User: The target is an FxLYD domain-containing protein from Streptomycetaceae: MTAGAADSGGRIPVDVTATNHGSDTADFTVAVDFQDASGNLLDATVASVDQVGAGQSKTVTVHSNRSLSGTVSVQVASALRH

The starting binder is a nanobody: QVQLVESGGGSVQAGGSLRLSCAASGSLSDLLIVGWFRQAPGKEREGVAALFIIPDYIYYADSVKGRFTVSLDNAKNTVYLQMNSLKPEDTALYYCAAILKEDYYPGRPGFDWYWGQGTQVTVSA

Backbone model:
Amino acid sequence: MTAGAADSGGRIPVDVTATNHGSDTADFTVAVDFQDASGNLLDATVASVDQVGAGQSKTVTVHSNRSLSGTVSVQVASALRH
Amino acid sequence: QVQLVESGGGSVQAGGSLRLSCAASGSLSDLLIVGWFRQAPGKEREGVAALFIIPDYIYYADSVKGRFTVSLDNAKNTVYLQMNSLKPEDTALYYCAAILKEDYYPGRPGFDWYWGQGTQVTVSA
Repeated sequence: MTAGAADSGGRIPVDVTATNHGSDTADFTVAVDFQDASGNLLDATVASVDQVGAGQSKTVTVHSNRSLSGTVSVQVASALRH
Repeated sequence: QVQLVESGGGSVQAGGSLRLSCAASGSLSDLLIVGWFRQAPGKEREGVAALFIIPDYIYYADSVKGRFTVSLDNAKNTVYLQMNSLKPEDTALYYCAAILKEDYYPGRPGFDWYWGQGTQVTVSA
């Protein structure tokens, strides 16, 4: 998962990659949180990475749902394969 | 779109408890994320808890872990924030906020949270 610089609206783009280690095509739903340097939650979003074939990886780009400034740390909080 | 109405705020002494409620105008199953944010005077609005409907995960800020609990009542379309062991630093205007499933699609350049009007919590020493 890779975060980019804020866009012109102040929203942070994030590239989310899901890798399917299973034997069937799967969809992934990924919870993403955005934190400041102190660990306070600034924003949250979800990335859906759909139709990932067995043994394959797929990347989608999502953006923060608020305009954010300053130092922002981005992490995967949870993920569901379904 | 969704309307969110908070209630349950008030004044308590440090160590006390309050439960905030957030009534949603539609089914909670229509939400993607629902959370509680707070804003103290002169500070930025910060999230204290966020519940992801899918993948069914709850985030808590470190400052409230073990003290605050998010829960749902699907029959009443209501989200709760149980606040225990309150501290003066928890004093803030608390907002319920939500992201709808219908607003989401892959590659969307983000979207705005739906916000309630907020409910004041004041914790005195």

Where does it sit?

Model: It lies across the target's strands, with CDR2 near target Thr29, Ala31 and Ala77 to Leu80, CDR1 near Ala44 to Val46, and CDR3 reaching Ser48, His63 and the loop residues Arg11, Asn65 and Arg66. Numbering is sequential along each chain, not by an antibody scheme. All structures and binding effects here are computed, not measured. Each design is made from, and compared with, the best so far, called the template.

User: What do Ile99Tyr and Phe111Lys do in CDR3?

Model: Both original residues rest against target Asn65, and Phe111's backbone hydrogen-bonds to it and to Arg11. Predicted binding is essentially unchanged. Tyr99 adds a hydrogen bond to Asn65, while Lys111 only grazes its partners and binder Tyr104 loses its packing on target Ser48. Gains and losses may cancel.

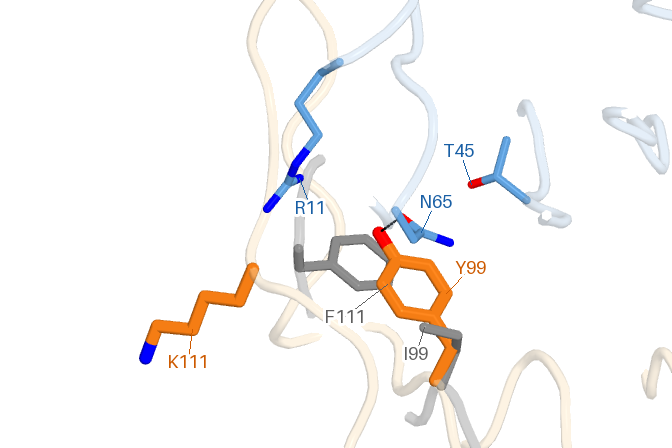
Phe111Lys and Ile99Tyr near target Arg11, Thr45 and Asn65, with old side chains gray, new ones orange and target residues blue. The close-ups each come from a single predicted structure, whose polar contacts are dashed; only those that persist from model to model count as bonds in the text.

User: And Gly107Leu with Asp112Ser, also in CDR3?

Model: Gly107 brushes target Thr61, and Asp112 forms a salt bridge with target Arg11. Predicted affinity stays about level. Leu107 finds no lasting partner and Ser112 gives up the bridge, which suggests that this charge pair is dispensable.

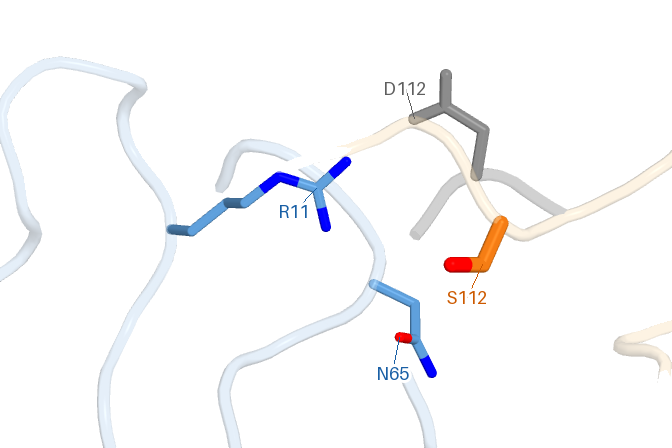
Asp112Ser beside target Arg11 and Asn65.

User: How about Tyr57Asp with Phe111Tyr?

Model: Tyr57, in CDR2, lies against target Ala77 and Ser78, while Phe111 holds Arg11 and Asn65. The pair is computed to be strongly unfavorable. No reliable pose emerges; a short, charged aspartate may be a poor substitute for a ring covering small residues.

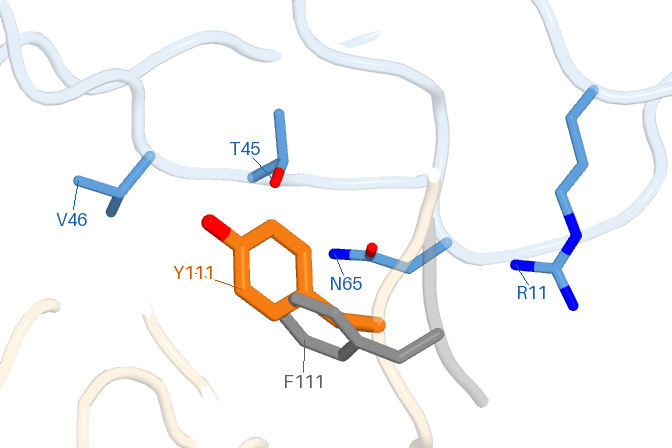
Phe111Tyr overlaid on the template's pose, near target Arg11, Thr45, Val46 and Asn65.

User: What about Pro55Ala, Tyr59Trp and Gly107Ala?

Model: In CDR2, Pro55 contacts target Ala31 and Ser78 to Leu80, and Tyr59 leans on target Leu41 while hydrogen-bonding to the Gly39 backbone. Gly107 hardly reaches the target. Predicted binding is reduced. The pose is uncertain, so lost surface at 55 and crowding at 59 are only possibilities.

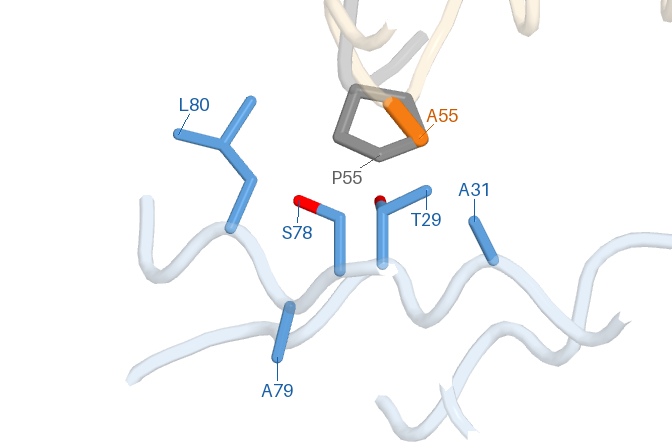
Pro55Ala among target Thr29, Ala31, Ser78, Ala79 and Leu80.

User: Suppose Tyr57Leu, Gly107Ser and Pro109Ala are combined?

Model: Tyr57 covers target Ala77 and Ser78, Gly107 skims Thr61, and CDR3's Pro109 sits against target His63. These mutations are expected to reduce affinity. Without a dependable pose the cause is unclear, though the ring at 57 is again missing.

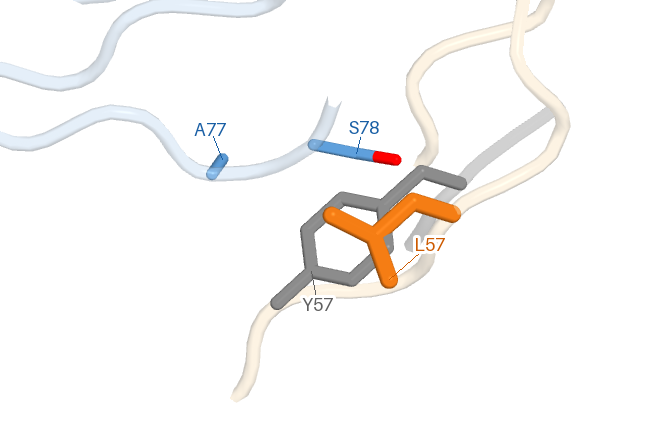
Tyr57Leu beside target Ala77 and Ser78.

User: What does Tyr59Ser do alone?

Model: Tyr59 reaches target Gly39 and Leu41. Predicted binding is improved, and this design becomes the template. Ser59 hydrogen-bonds to target Asp33. The binder's framework also engages, with Asp62 meeting target Gly39 and Phe37 meeting target Arg66, although some packing on target Ala44 and Val46 is lost. The smaller side chain probably lets the nanobody settle differently while offering the carboxylate a hydroxyl.

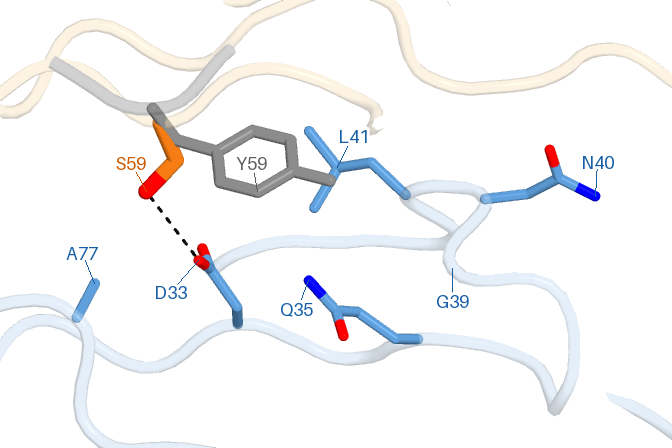
Tyr59Ser with target Asp33, Gln35, Gly39, Asn40, Leu41 and Ala77.

User: And Asp112Glu with Trp113Phe in CDR3?

Model: Asp112 pairs with target Arg11; Trp113 hydrogen-bonds to target Asp43 and lies against Asn65 and Arg66. Predicted affinity decreases. Glu112 keeps the salt bridge and Phe113 keeps the packing, but phenylalanine has no ring NH to offer Asp43. That missing bond is the likeliest cause.

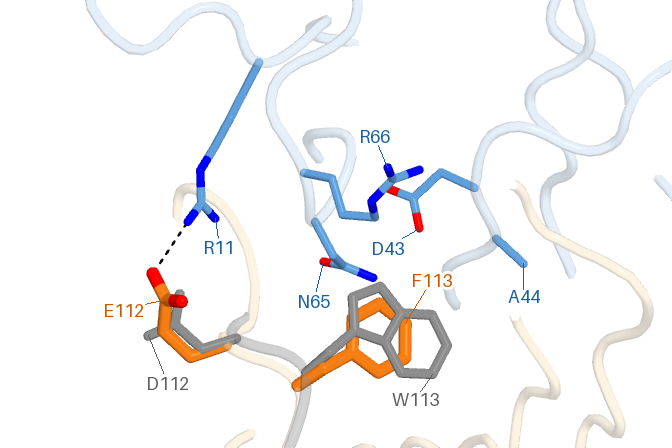
Trp113Phe and Asp112Glu near target Arg11, Asp43, Ala44, Asn65 and Arg66.

User: How do Pro55Ile and Phe111Leu fare?

Model: Pro55 sits on target Ala31 and Ser78 to Leu80, and Phe111 engages Arg11 and Asn65. The pair is predicted to boost binding, and both mutations enter the template. Ile55 retains proline's contacts and extends to target Thr29 and Val30, plausibly filling this largely nonpolar patch better. Leu111 preserves the backbone hydrogen bonds without packing on Asn65, so a ring seems unnecessary there.

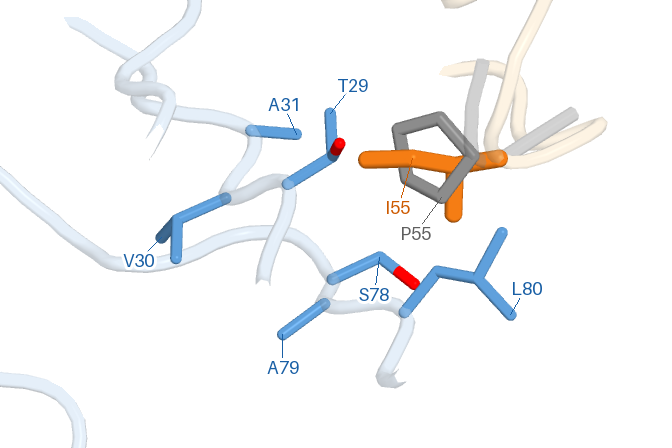
Pro55Ile against target Thr29 to Ala31 and Ser78 to Leu80.

User: What happens with Ile55Ser, Ile99Arg and Tyr104His?

Model: Ile55 spans the target patch around Ala31 and Leu80, and Ile99 touches Asn65. Tyr104, in CDR3, rests on target Ser48 and hydrogen-bonds to its backbone. Predicted affinity decreases sharply. No trustworthy pose remains. Serine would leave the nonpolar patch poorly covered, but the other mutations may contribute.

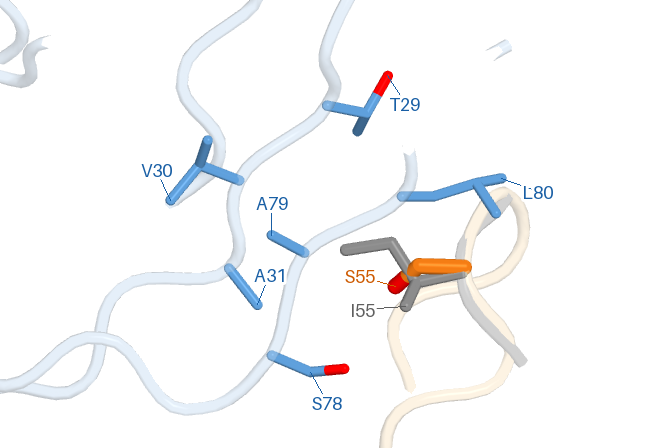
Ile55Ser overlaid on the template's pose, near target Thr29 to Ala31 and Ser78 to Leu80.

User: And Ile99Gln with Gly110Tyr in CDR3?

Model: Ile99 contacts target Asn65, while Gly110 passes lightly by Arg11 and His63 to Asn65. This combination is computed to be highly unfavorable. Gln99 hydrogen-bonds to target Asn65 and the Ala44 backbone, and Tyr110 presses on Arg11 and Asn65. However, binder Ile54 loses target Thr29, and Ile55 loses Ser78 and Ala79. Added bulk in CDR3 may lever CDR2 away.

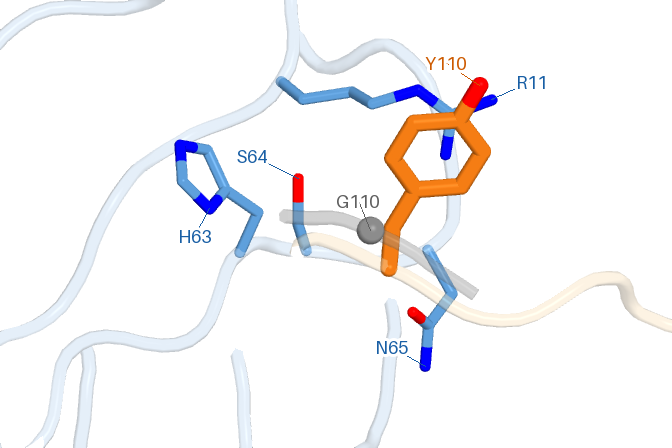
Gly110Tyr near target Arg11, His63, Ser64 and Asn65.

User: What about Tyr57Val, Ile99Lys and Gly110Asp?

Model: Tyr57 covers target Ala77 and Ser78, and both Ile99 and Gly110 lie by Asn65. Predicted binding is greatly reduced. The model gives no convincing pose; losing the ring and placing charges near the interface could both be costly.

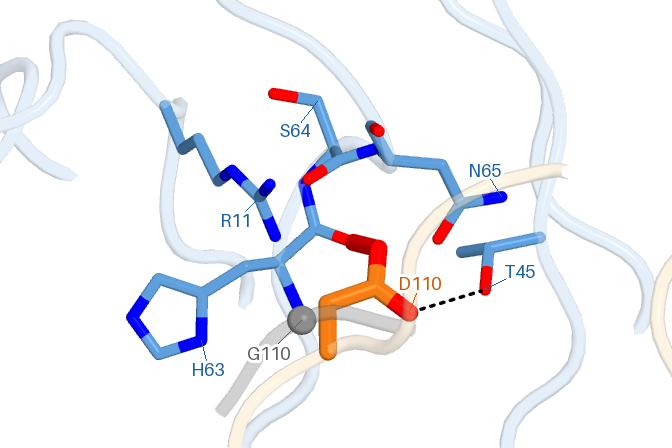
Gly110Asp near target Arg11, Thr45, His63, Ser64 and Asn65.

User: How about Ile99Asp with Tyr104Phe?

Model: Ile99 meets target Asn65, and Tyr104 bonds to the backbone of target Ser48. The mutations are predicted to diminish binding severely. The pose is unresolved, but phenylalanine lacks tyrosine's hydrogen-bonding hydroxyl, and aspartate may be hard to bury where isoleucine sits.

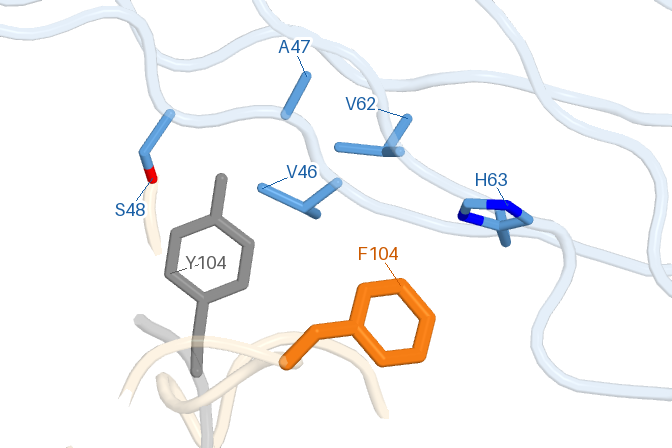
Tyr104Phe overlaid on the template's pose, near target Val46 to Ser48, Val62 and His63.

User: What do Asp30Ser, Phe52Tyr and Ile58Val do?

Model: Asp30 in CDR1 and Ile58 in CDR2 have no stable target contact. Phe52, in CDR2, lies on target Ala31, Ala44 and Val46. Predicted affinity increases, and all three are carried forward. Tyr52 keeps that packing and hydrogen-bonds to target Asp33 and the Val32 backbone, while binder Ile33 and Trp113 regain target Ala44. Ser30 and Val58 still make no steady contact, so the added hydroxyl is the probable contributor, though it is not tested alone.

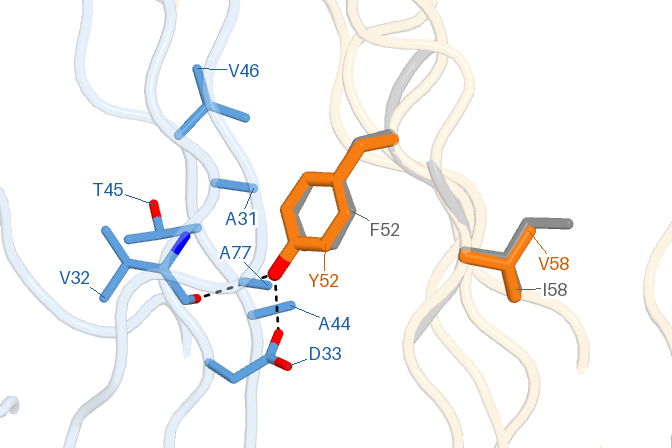
Phe52Tyr and Ile58Val with target Ala31 to Asp33, Ala44 to Val46, and Ala77.

User: And Tyr104Gln with Asp112Leu?

Model: Tyr104 engages target Ser48, and Asp112 bridges to target Arg11. The pair is expected to enhance affinity, making this the template. Gln104 hydrogen-bonds to Ser48 and the backbone of target Val46; its flexible amide seems well suited to this strand. Leu112 has no persistent contact, again suggesting that the salt bridge is optional.

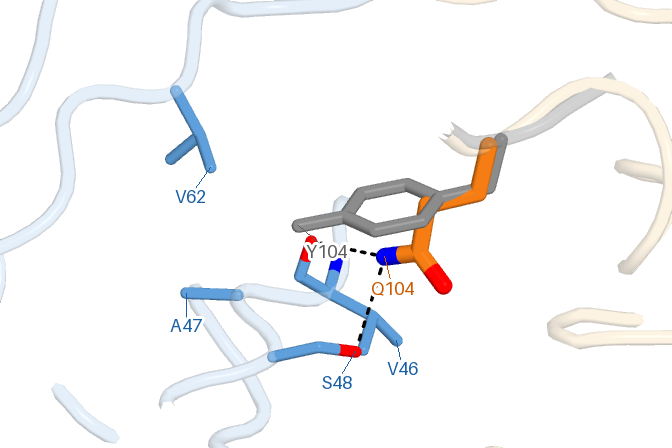
Tyr104Gln near target Val46 to Ser48 and Val62.

User: What does Pro109Ala do by itself?

Model: Pro109 rests on target His63 and now also hydrogen-bonds to it through the backbone. Predicted binding is about the same, so the template keeps proline. Ala109 retains both interactions, implying that the ring matters little here.

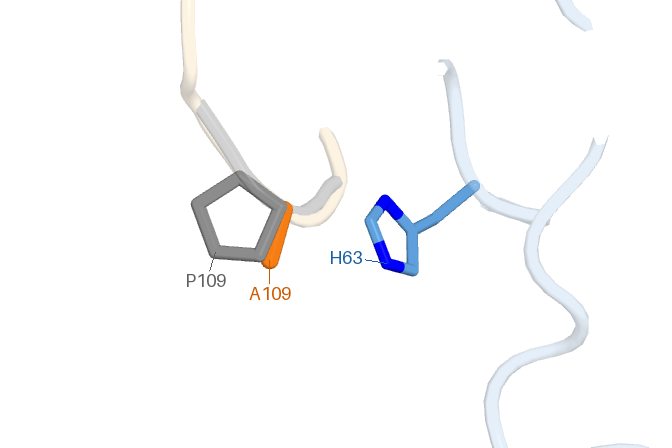
Pro109Ala beside target His63.

User: How about Gln104Asn with Leu111Thr?

Model: Gln104 bonds to target Val46 and Ser48, and Leu111's backbone to Arg11 and Asn65. This design is computed to be unfavorable. Asn104, a carbon shorter, scarcely reaches its partners. Thr111 bonds only to Arg11, and CDR3's hydrogen bonds rearrange, with binder Arg108 gaining target Asn65 and Pro109 losing its bond to His63. Both the shorter reach and the rearrangement may matter.

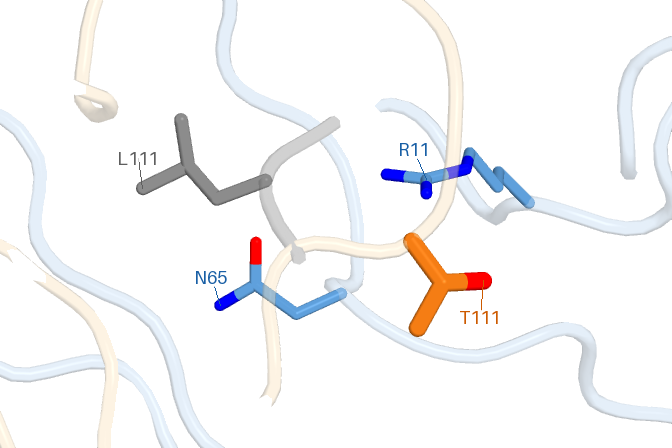
Leu111Thr near target Arg11 and Asn65, with the template overlaid on the new pose.

User: What about Tyr57Gly with Gln104Tyr?

Model: Tyr57 lies on target Ala77 and Ser78, and Gln104 bonds to Val46 and Ser48. Predicted affinity decreases steeply. Gly57 only brushes Ser78, binder Ile54 loses target Thr29, and Tyr104 resumes its earlier contacts with Ser48. Since earlier templates accommodate Tyr104, the missing ring at 57 probably accounts for much of the drop.

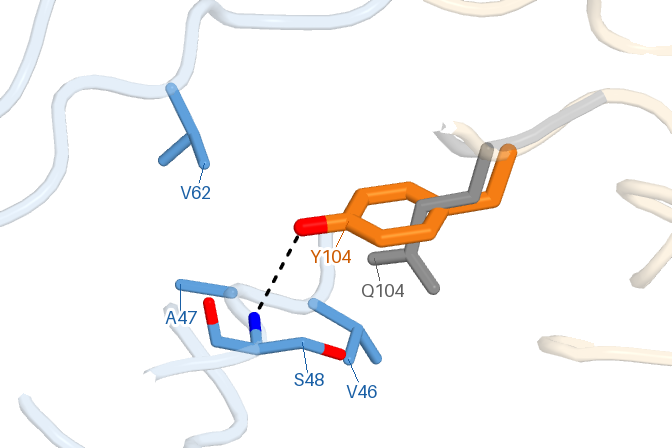
Gln104Tyr near target Val46 to Ser48 and Val62.

User: And Ile54Ser with Tyr57Ser in CDR2?

Model: Ile54 contacts target Thr29, and Tyr57 covers Ala77 and Ser78. The pair is predicted to diminish binding greatly. No credible pose is found, perhaps because the serines strip away much of CDR2's packing surface.

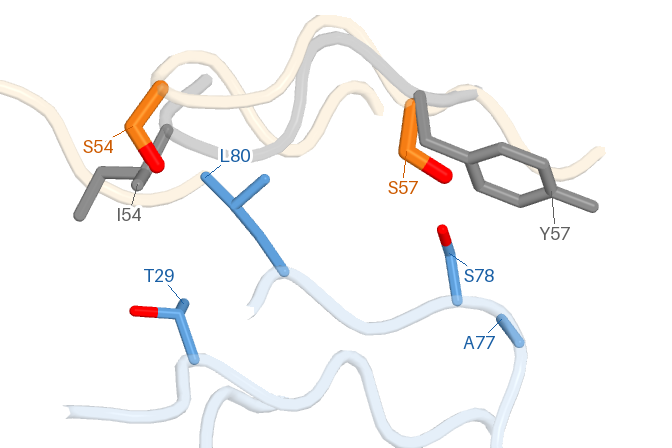
Tyr57Ser and Ile54Ser overlaid on the template's pose, near target Thr29, Ala77, Ser78 and Leu80.

User: Which design comes out best overall?

Model: The one carrying Asp30Ser, Phe52Tyr, Pro55Ile, Ile58Val, Tyr59Ser, Tyr104Gln, Phe111Leu and Asp112Leu. Its predicted binding is greatly improved over the start, and its interface is modelled with confidence.

Its sequence is: QVQLVESGGGSVQAGGSLRLSCAASGSLSSLLIVGWFRQAPGKEREGVAALYIIIDYVSYADSVKGRFTVSLDNAKNTVYLQMNSLKPEDTALYYCAAILKEDQYPGRPGLLWYWGQGTQVTVSA

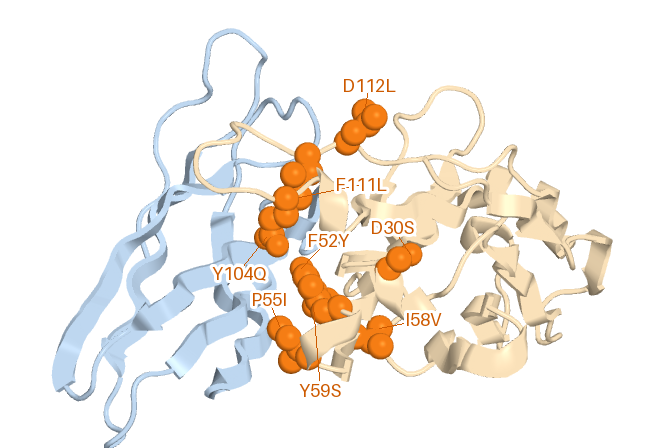
The whole final complex, with the target pale blue, the binder pale orange and side chains that differ from the start as orange spheres.

User: So what does this target want from a binder?

Model: The predictions favor nonpolar coverage of its strands, edged with well-placed hydrogen bonds. Binder Ile33 covers target Ala44 to Val46, while Ile54, Ile55 and Tyr57 cover the patch formed by target Thr29 to Ala31 and Ala77 to Leu80. Target Asp33 suits hydroxyls, from binder Tyr52 and a small Ser59. Binder Gln104 has the reach for target Val46 and Ser48, and Trp113 supplies a donor to target Asp43. Binder positions 109 and 111 appear to work largely through their backbones, and 112 needs no charge.

The predictions argue against replacing binder Tyr57 or Gly110, shrinking 54 or 55, charging 99, shortening Gln104 to asparagine, or removing the donor at 113. These cautions all come from combined mutations, so each is an inference. New CDR3 contacts also appear to be a poor trade when they cost CDR2 its packing.